Side-chain replacements in a minibinder against UDP-glucose 4-epimerase

The target was a bacterial UDP-glucose 4-epimerase, or possibly one domain of it. Its binding site comprised a helix bearing both hydrophobic and acidic side chains, an exposed strand edge and the surrounding loops.

Target sequence: MASRGSVIPLWIDQIKSGKPITITDPNMTRFMMTLDDAVDLVLYAFEHGVNGDLFVQKAPAATLEVLAESLKELYRTDTEVKVIGTRHGEKLYETLVTREEMFRSEDMGEYFRVPADARDLNYDKFFVEGQEDISKVEDYHSHNTHRLDKEEMKQLLLKLPEVREDVLK

Starting sequence of the 66-residue binder: MANKPKLKKKIKDPLKEILEKQEQDGEDDEDEDGFEGFPREFFKVRPNEVKELFKKALEEFEEKKQ

Modelled complex:
Amino acid sequence: MASRGSVIPLWIDQIKSGKPITITDPNMTRFMMTLDDAVDLVLYAFEHGVNGDLFVQKAPAATLEVLAESLKELYRTDTEVKVIGTRHGEKLYETLVTREEMFRSEDMGEYFRVPADARDLNYDKFFVEGQEDISKVEDYHSHNTHRLDKEEMKQLLLKLPEVREDVLK
Amino acid sequence: MANKPKLKKKIKDPLKEILEKQEQDGEDDEDEDGFEGFPREFFKVRPNEVKELFKKALEEFEEKKQ
């Protein structure tokens, strides 16, 4: 969380400057992941993976509205939330795994495992089972994963060193 | 690798530092991928990419032990 290009550093700066928090679309969702989650994913893939596998974090998501409200509560601010509209090309949600990848995937509990990419396409598999099965499979995206509420989001934000330093003084 | 659990514990902190640096370097373009918290590559990994990260973490761990 709070990587380059994230709204989190921007909104913290706006809060500290006494400026309104600017939101593109309050219903937009984004996946959330801590640095510890990223480490655990790498370690899991090292232990369990073979060449050609793709391991995917099962990550929760939040709306920008919930994210902004969670930050406001942690920083104990009543600054305005100003909706500024979407930018050109901006998405309402983010797709992490395509439907085709999900069709091949194995649920490992905390992760999805997508086996070796079928670059040589198996048409027999698609014609025998896949047409009906693939039509029932959805992309894995930030609208269809576990949705964080405000309290869950605040707990994740407190894992950020800057947030902890600012609010737990 | 009979000592995998002990090795994983030892390289966890160096690995975290490597990933933190990559996160702050901002490999994804802001306009192309609006993932909060991390670039898309952090949410999904391939074993060959993991092997390179593991090698880096092991090198950093050994350097800090000198």

At the start, the binder's first helix lay along the target helix from Leu35 to Glu47. A long, acidic binder loop led into a short strand, which paired with the target near Phe55, and a second helix covered target Val42 and Phe46. All structures and outcomes described here came from computed models assessed at the interface, and none was measured.

The first mutant, p.Glu36Val/p.Arg46Leu, was predicted to bind far more weakly than the starting design. In the binder's loop, Glu36 had hydrogen-bonded to target Ser6 and the Val7 backbone, while Arg46 in its strand had rested on target Leu54. The mutant could not be placed reliably, so its contacts offered no explanation and neither replacement could be singled out.

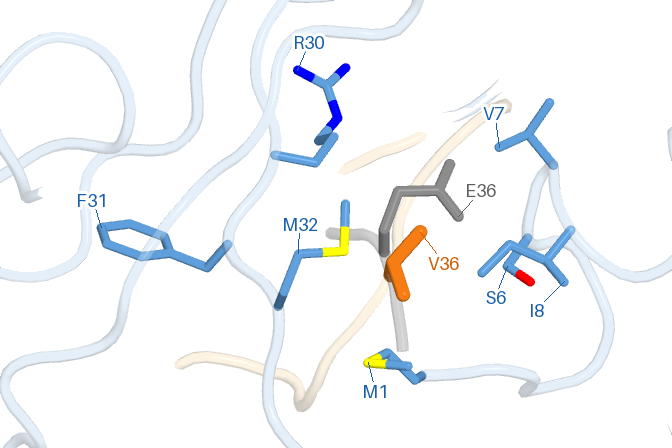
The p.Glu36Val replacement near target Ser6, Val7 and Arg30, with the old side chain gray, the new one orange and target residues blue. Throughout, dashed lines are the polar contacts of just the one model drawn; some don't hold up in repeat predictions, and the text doesn't count them.

With p.Glu36Lys/p.Phe38Leu, predicted binding was essentially unchanged, and the starting design remained the current lead. Binder Lys36 gave up the glutamate's hydrogen bonds and only grazed target Gly5, while nearby Leu38 kept target Met33 but exchanged Thr34 and Leu35 for Ser3. Binder Phe42 settled against target Leu35 and Ala38, perhaps compensating.

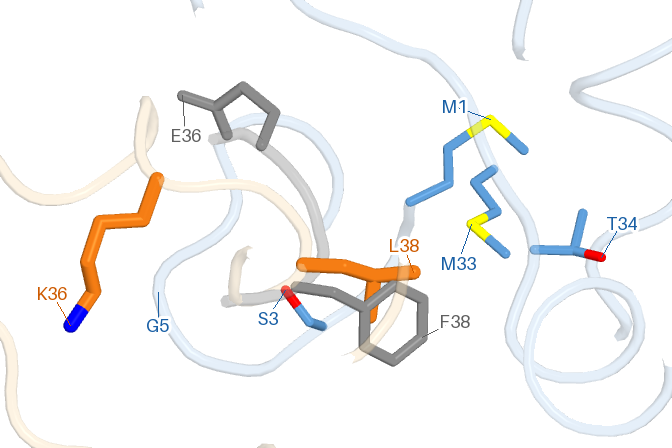
The p.Glu36Lys/p.Phe38Leu replacements near target Ser3, Gly5 and Met33, with the old binder overlaid on the new pose.

The mutant p.Glu23Met/p.Lys44Arg was predicted to bind more tightly and became the current lead. In the binder's strand, arginine kept the lysine's contacts with target Leu54, Val56 and the Leu96 backbone, and added packing against Leu96 and a salt bridge to Glu101. Its longer reach and broad guanidinium group offered a plausible explanation. Binder Met23, in the first helix, touched target Ser3 as the glutamate had, though it too may have contributed.

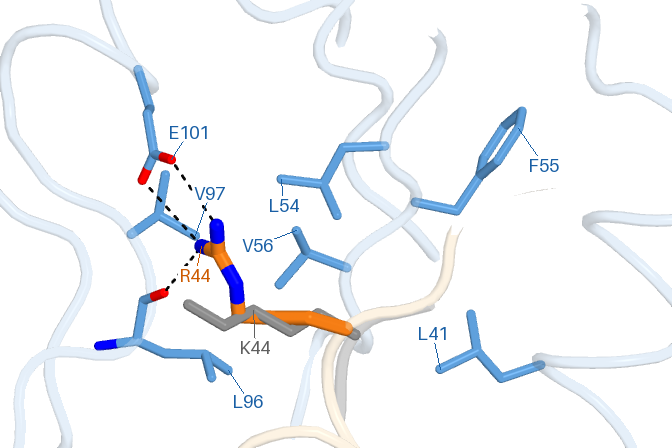
The p.Lys44Arg replacement among target Leu54, Val56, Leu96 and Glu101.

Predicted binding weakened with p.Lys16Gln/p.Phe42Tyr. On the binder's first helix, Gln16 still lay against target Leu35 and Val39 but, being neutral, lost the salt bridge to Asp36. Binder Tyr42 stayed as marginal as the phenylalanine before it, and Phe35 in the same loop left target Phe31 and Leu96. The missing charge was one plausible cause.

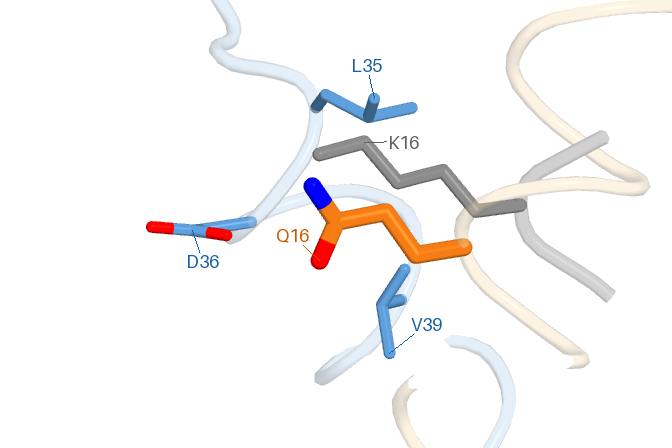
The p.Lys16Gln replacement beside target Leu35, Asp36 and Val39.

The p.Leu15Met/p.Lys16Arg mutant was also predicted to bind more weakly than the current lead. Binder Arg16 formed salt bridges to target Asp36 and Asp40, but binder Met15 lost the leucine's hold on target Val39, Val42 and Leu43. The bridge from binder Lys8 to target Glu47 went too. Extra charge pairing apparently could not make up for a poorly seated helix.

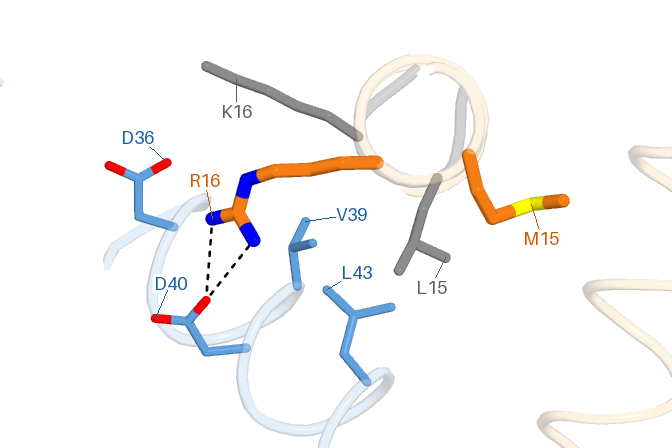
The p.Leu15Met/p.Lys16Arg replacements near target Asp36, Val39, Asp40 and Leu43, with the old binder overlaid on the new pose.

For p.Glu36Val/p.Val45Ile, binding was predicted to stay about the same, and neither replacement was kept. Binder Val36 traded hydrogen bonding for nonpolar contact with target Val7, Ile8, Arg30 and Met32. Binder Ile45 preserved the backbone pairing with target Phe55 and reached Val42 as well as Leu41. This tolerance of valine cast suspicion on p.Arg46Leu in the first mutant, although the backgrounds differed.

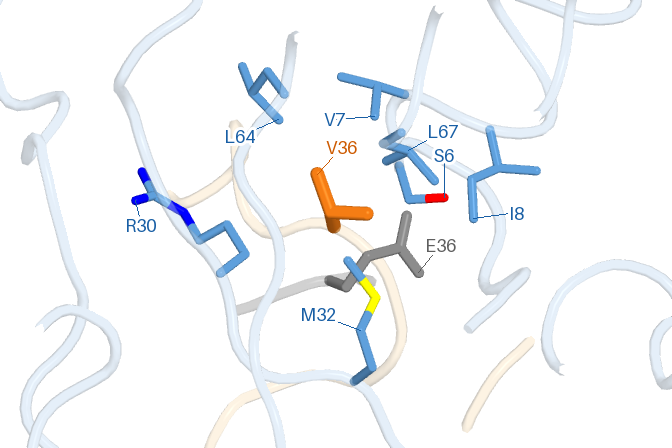
The p.Glu36Val replacement among target Val7, Ile8, Arg30 and Met32.

Next came p.Phe43Met/p.Pro47Val, which was predicted to bind more tightly and was carried forward. Proline has no amide hydrogen to donate; valine, at the start of the binder's second helix, made a backbone hydrogen bond with target Asp53 and added contact with Asn51 and Phe55. That may have extended the strand pairing. Binder Met43 retained target Phe31, Met33, Leu96 and the backbone bond to Gln57, while binder Phe35 moved over to target Val7 and Leu10, so the gain could not be assigned to one change.

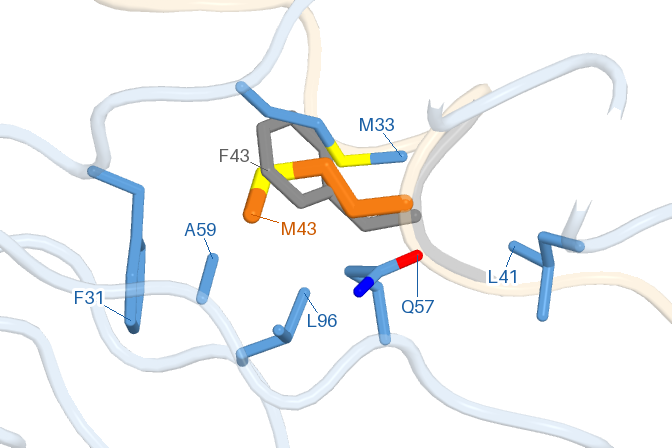
The p.Phe43Met replacement among target Phe31, Met33, Gln57 and Leu96.

The pair p.Leu19Ala/p.Met43Leu gave a mutant predicted to bind far more weakly. On the binder's first helix, Leu19 had covered target Ala38 and Val39, whereas alanine merely brushed Leu35. Binder Leu43 preserved the methionine's contacts, making the loss of bulk at position 19 the likelier cause, although binder Phe35 also left target Val7, Leu10 and Thr24.

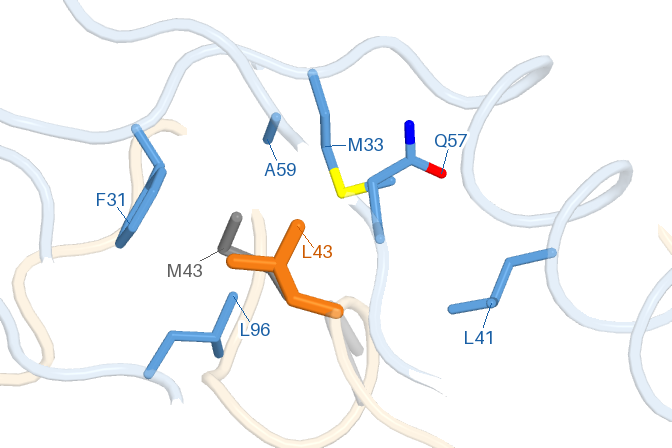
The p.Met43Leu replacement beside target Phe31, Met33, Gln57 and Leu96.

Little changed in predicted binding with p.Phe38Ile/p.Phe42Met, and the current lead stood. In the binder's loop, Ile38 held target Met33 and Thr34 as phenylalanine had, and Met42 remained at the fringe of the interface. The pose shifted, with binder Phe35 exchanging target Val7 for Met32, Thr34 and Met153, which suggested that the loop had several comparable arrangements.

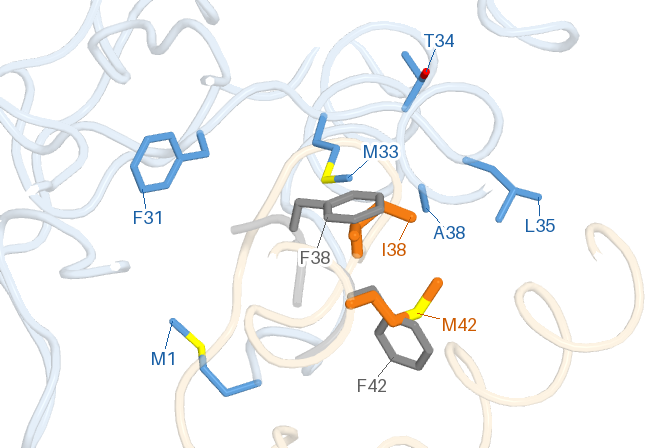
The p.Phe38Ile/p.Phe42Met replacements near target Met33, Thr34, Leu35 and Ala38.

The mutant p.Leu15Phe/p.Arg44Trp was predicted to bind much more weakly. Binder Phe15 found no lasting contact where leucine had fitted against the target helix, and the pose shifted. Binder Trp44 still covered target Leu54, Val56 and Leu96, but lost the Glu101 salt bridge and the hydrogen bond to the Leu96 backbone. Aromatic bulk seemed a poor substitute for shape at one position and polar bonding at the other.

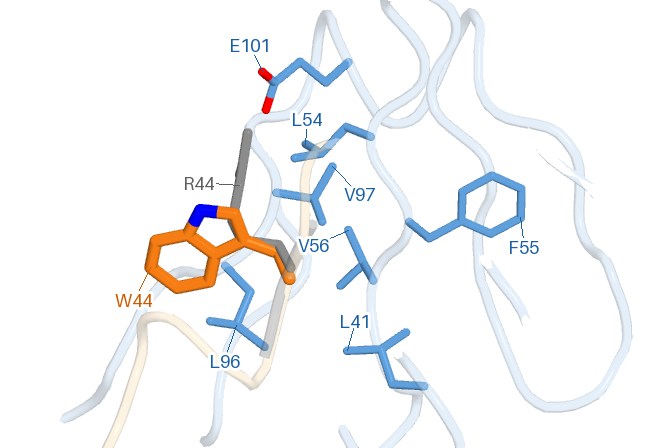
The p.Arg44Trp replacement among target Leu54, Val56, Leu96 and Glu101.

Introducing p.Glu20Gln/p.Glu30Asp left predicted binding level with the current lead, which was retained. Gln20 on the binder's first helix touched target Leu35 just as glutamate had, so the charge there appeared dispensable. Position 30 in the binder's loop had no stable partner with either acid.

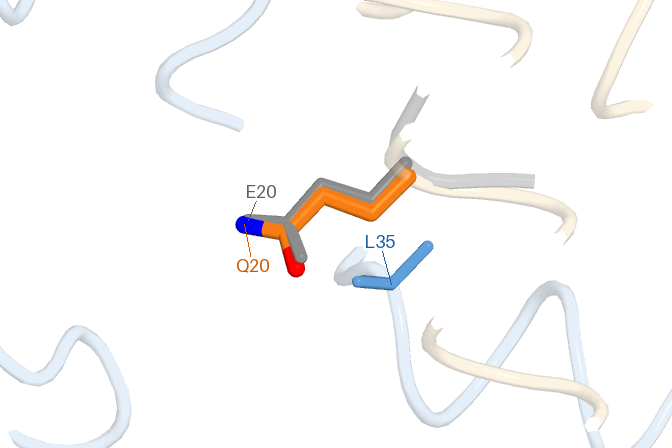
The p.Glu20Gln replacement beside target Leu35.

For p.Leu15Arg/p.Phe35Ile, the prediction was far weaker binding. Binder Arg15 kept target Leu43 and paired with Glu47, but abandoned Val39 and Val42, a nonpolar surface ill suited to a charge. In the shifted pose, binder Ile35 lay against target Leu156, Leu157 and Leu160, away from the Val7 and Leu10 patch that phenylalanine had occupied. Either displacement could have been costly.

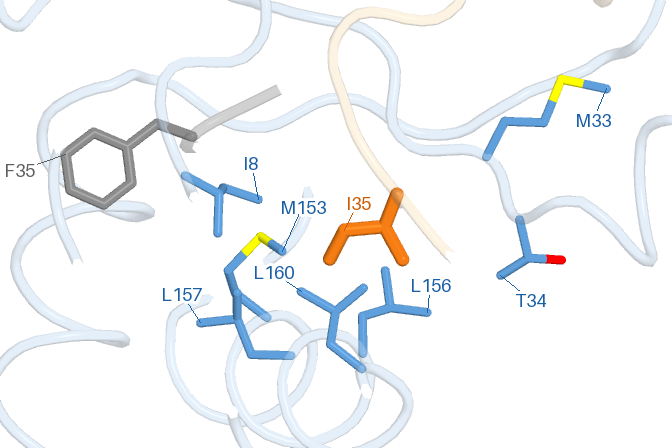
The p.Phe35Ile replacement near target Met33, Leu156, Leu157 and Leu160, with the old binder overlaid on the new pose.

The p.Phe35Tyr/p.Phe54Ile mutant was predicted to bind more tightly and took over as the current lead. Binder Tyr35 kept target Val7, Leu10 and Thr24, added Trp11 and Leu64, and hydrogen-bonded to the side chain and backbone of Thr22; its own backbone bonded to target Arg30. A ring tipped with a hydroxyl plausibly suited this hydrophobic pocket with a polar rim. In the binder's second helix, Ile54 maintained the contact with target Phe46, and its share of the gain was not separated.

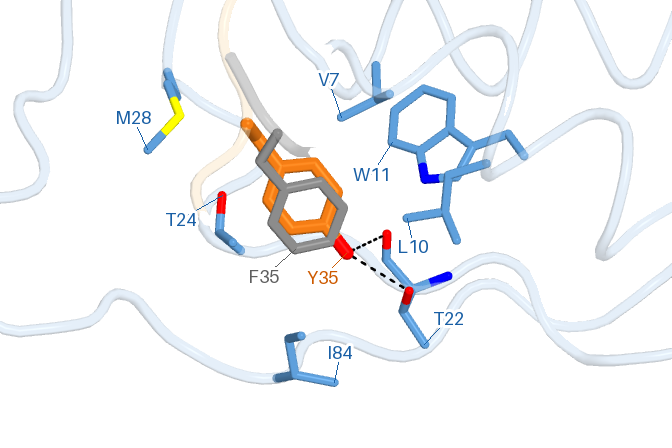
The p.Phe35Tyr replacement among target Val7, Leu10, Trp11, Thr22 and Thr24.

With p.Glu20Asp/p.Asn48Glu, the binder was predicted to bind about as tightly as before, and the pair was not adopted. Binder Asp20 still met target Leu35. Glu48, in the binder's second helix, firmed up a glancing contact with target Asn51 and hydrogen-bonded to the Gly52 backbone, perhaps gaining little over bonding to water.

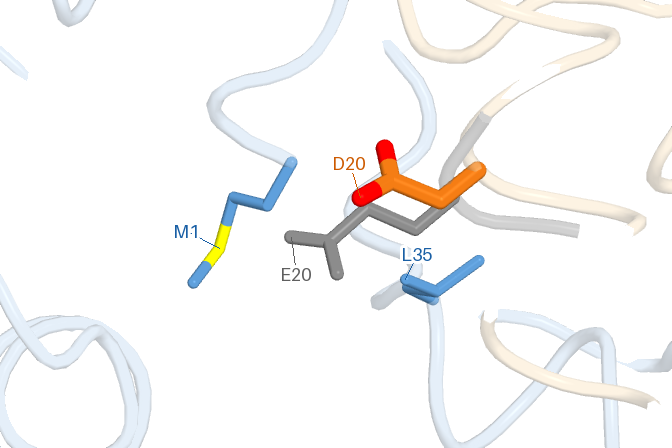
The p.Glu20Asp replacement near target Met1 and Leu35.

The combination p.Leu19Met/p.Asn48Glu likewise made no appreciable difference to predicted binding and was set aside. Binder Met19 kept target Ala38 and Val39 and reached Val42, so another long hydrophobic side chain seemed acceptable there. Binder Glu48 again bonded to the target Gly52 backbone, but binder Arg46 lost its own bond to that residue.

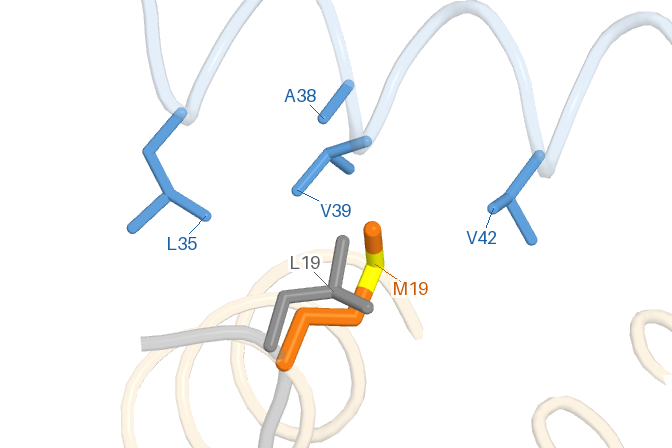
The p.Leu19Met replacement against target Ala38, Val39 and Val42.

The mutant p.Leu19Asn/p.Val45Leu was predicted to bind far more weakly. The binder's short, polar Asn19 lost target Ala38 and Val39 and only skimmed Ser3, and the salt bridges along the first helix rearranged. Binder Leu45 kept the valine's contacts with target Leu41 and Phe55. Together with the alanine and methionine mutants, this pointed to a need for hydrophobic bulk at position 19.

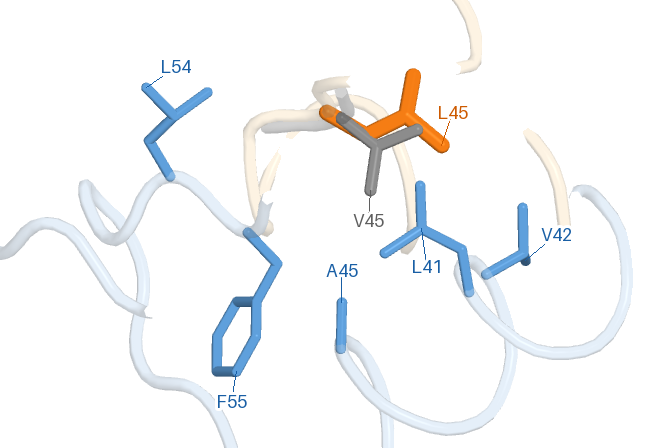
The p.Val45Leu replacement near target Leu41, Val42 and Phe55.

On making p.Glu27Ala/p.Glu36Asn, predicted binding became weaker. In the binder's loop, Glu27 had leaned on target Arg4, whereas alanine scarcely reached Ser3; removing an acid near that arginine may have mattered. Binder position 36 was by now only loosely engaged with either side chain, but binder Tyr35 lost contact with target Leu64.

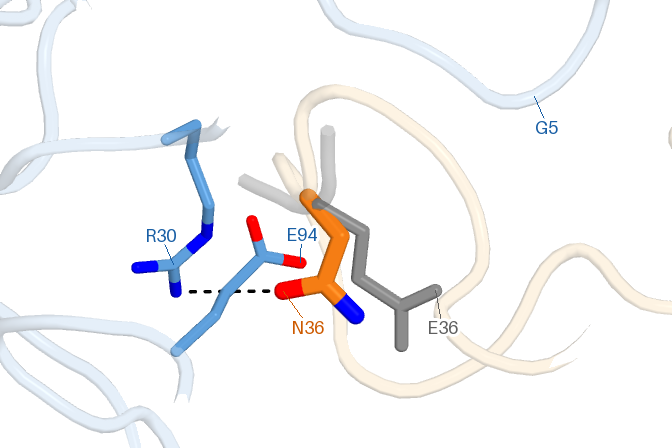
The p.Glu36Asn replacement near target Gly5, Arg30 and Glu94.

The p.Glu20Leu/p.Glu32Asn mutant was predicted to bind more weakly than the current lead. Binder Leu20 touched target Val39 as well as Leu35, while Asn32 in the binder's loop lost a faint contact with target Gly5. Binder Lys8 and Ile11 left target Leu43, and binder Lys12 took over the salt bridge to target Glu47. The added hydrophobic side chain may have drawn the helix into a less favorable position.

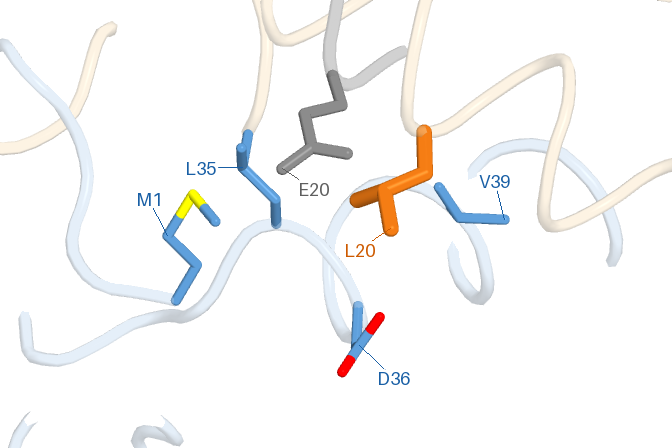
The p.Glu20Leu replacement beside target Leu35, Asp36 and Val39.

Predicted binding held steady with p.Lys8His/p.Asp33Tyr, leaving the current lead in place. Binder His8 kept target Leu43 but lost the Glu47 salt bridge, and Tyr33 in the binder's loop gave up the aspartate's bridge to target Arg87. Those ion pairs may have been worth little, or new contacts from binder Met23 and Phe38 to target Leu35 may have offset their loss.

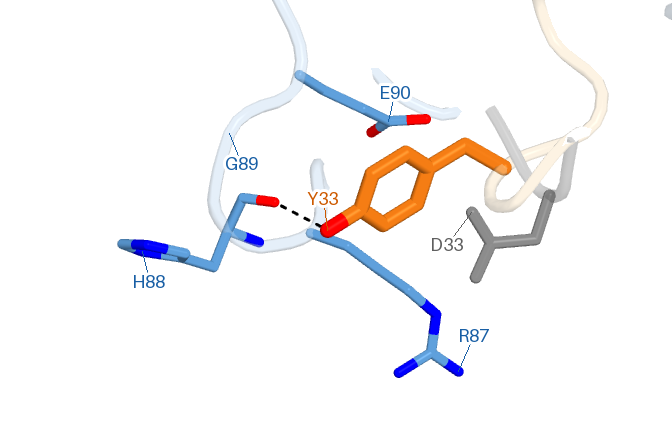
The p.Asp33Tyr replacement near target Arg87, His88 and Glu90.

The best design overall was the one produced by p.Phe35Tyr/p.Phe54Ile, which also carried p.Glu23Met/p.Lys44Arg and p.Phe43Met/p.Pro47Val. It was predicted to bind far more tightly than the starting design, and its interface was modelled with confidence.

Final binder sequence: MANKPKLKKKIKDPLKEILEKQMQDGEDDEDEDGYEGFPREFMRVRVNEVKELIKKALEEFEEKKQ

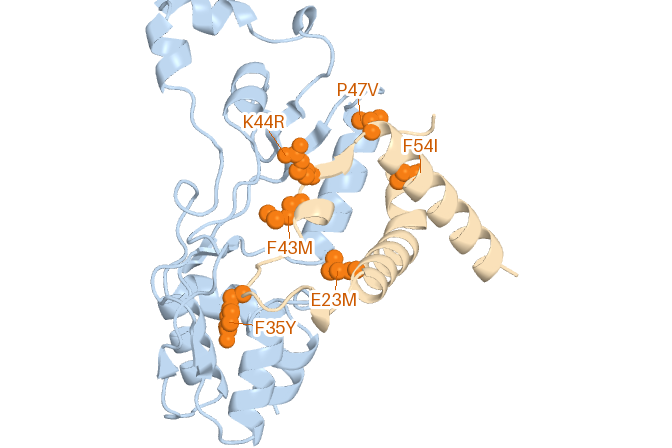
The whole final complex, with the target pale blue, the binder pale orange and side chains that differ from the start as orange spheres.

Because replacements came in pairs, the preferences at single positions remained inferences. On the binder's first helix, the predictions favored leucine at position 15 and leucine or methionine at 19, covering target Ala38, Val39, Val42 and Leu43. Alongside them, binder Lys12 and Lys16 paired with target Asp40 and Asp36. In the binder's loop, the favored residue at 35 was tyrosine, with its ring against target Val7, Leu10 and Trp11 and hydrogen bonds to Thr22.

Around the binder's strand, the predictions favored methionine at 43 against target Phe31, Met33 and Leu96, arginine at 44 reaching target Glu101, and valine or isoleucine at 45. Valine at 47 allowed backbone pairing with target Asp53, and binder Val50 and Ile54 supplied nonpolar cover for target Phe46. Binder positions 30, 33, 38 and 48 appeared more forgiving.

The changes to avoid, by these predictions, were methionine, phenylalanine or arginine at binder position 15 and a small or polar residue at 19. Less certainly, they included loss of the charge at 16, 27, 44 or 46, and leucine at 20. New contacts did not appear to pay when they came at the cost of unseating the first helix from the target's hydrophobic face.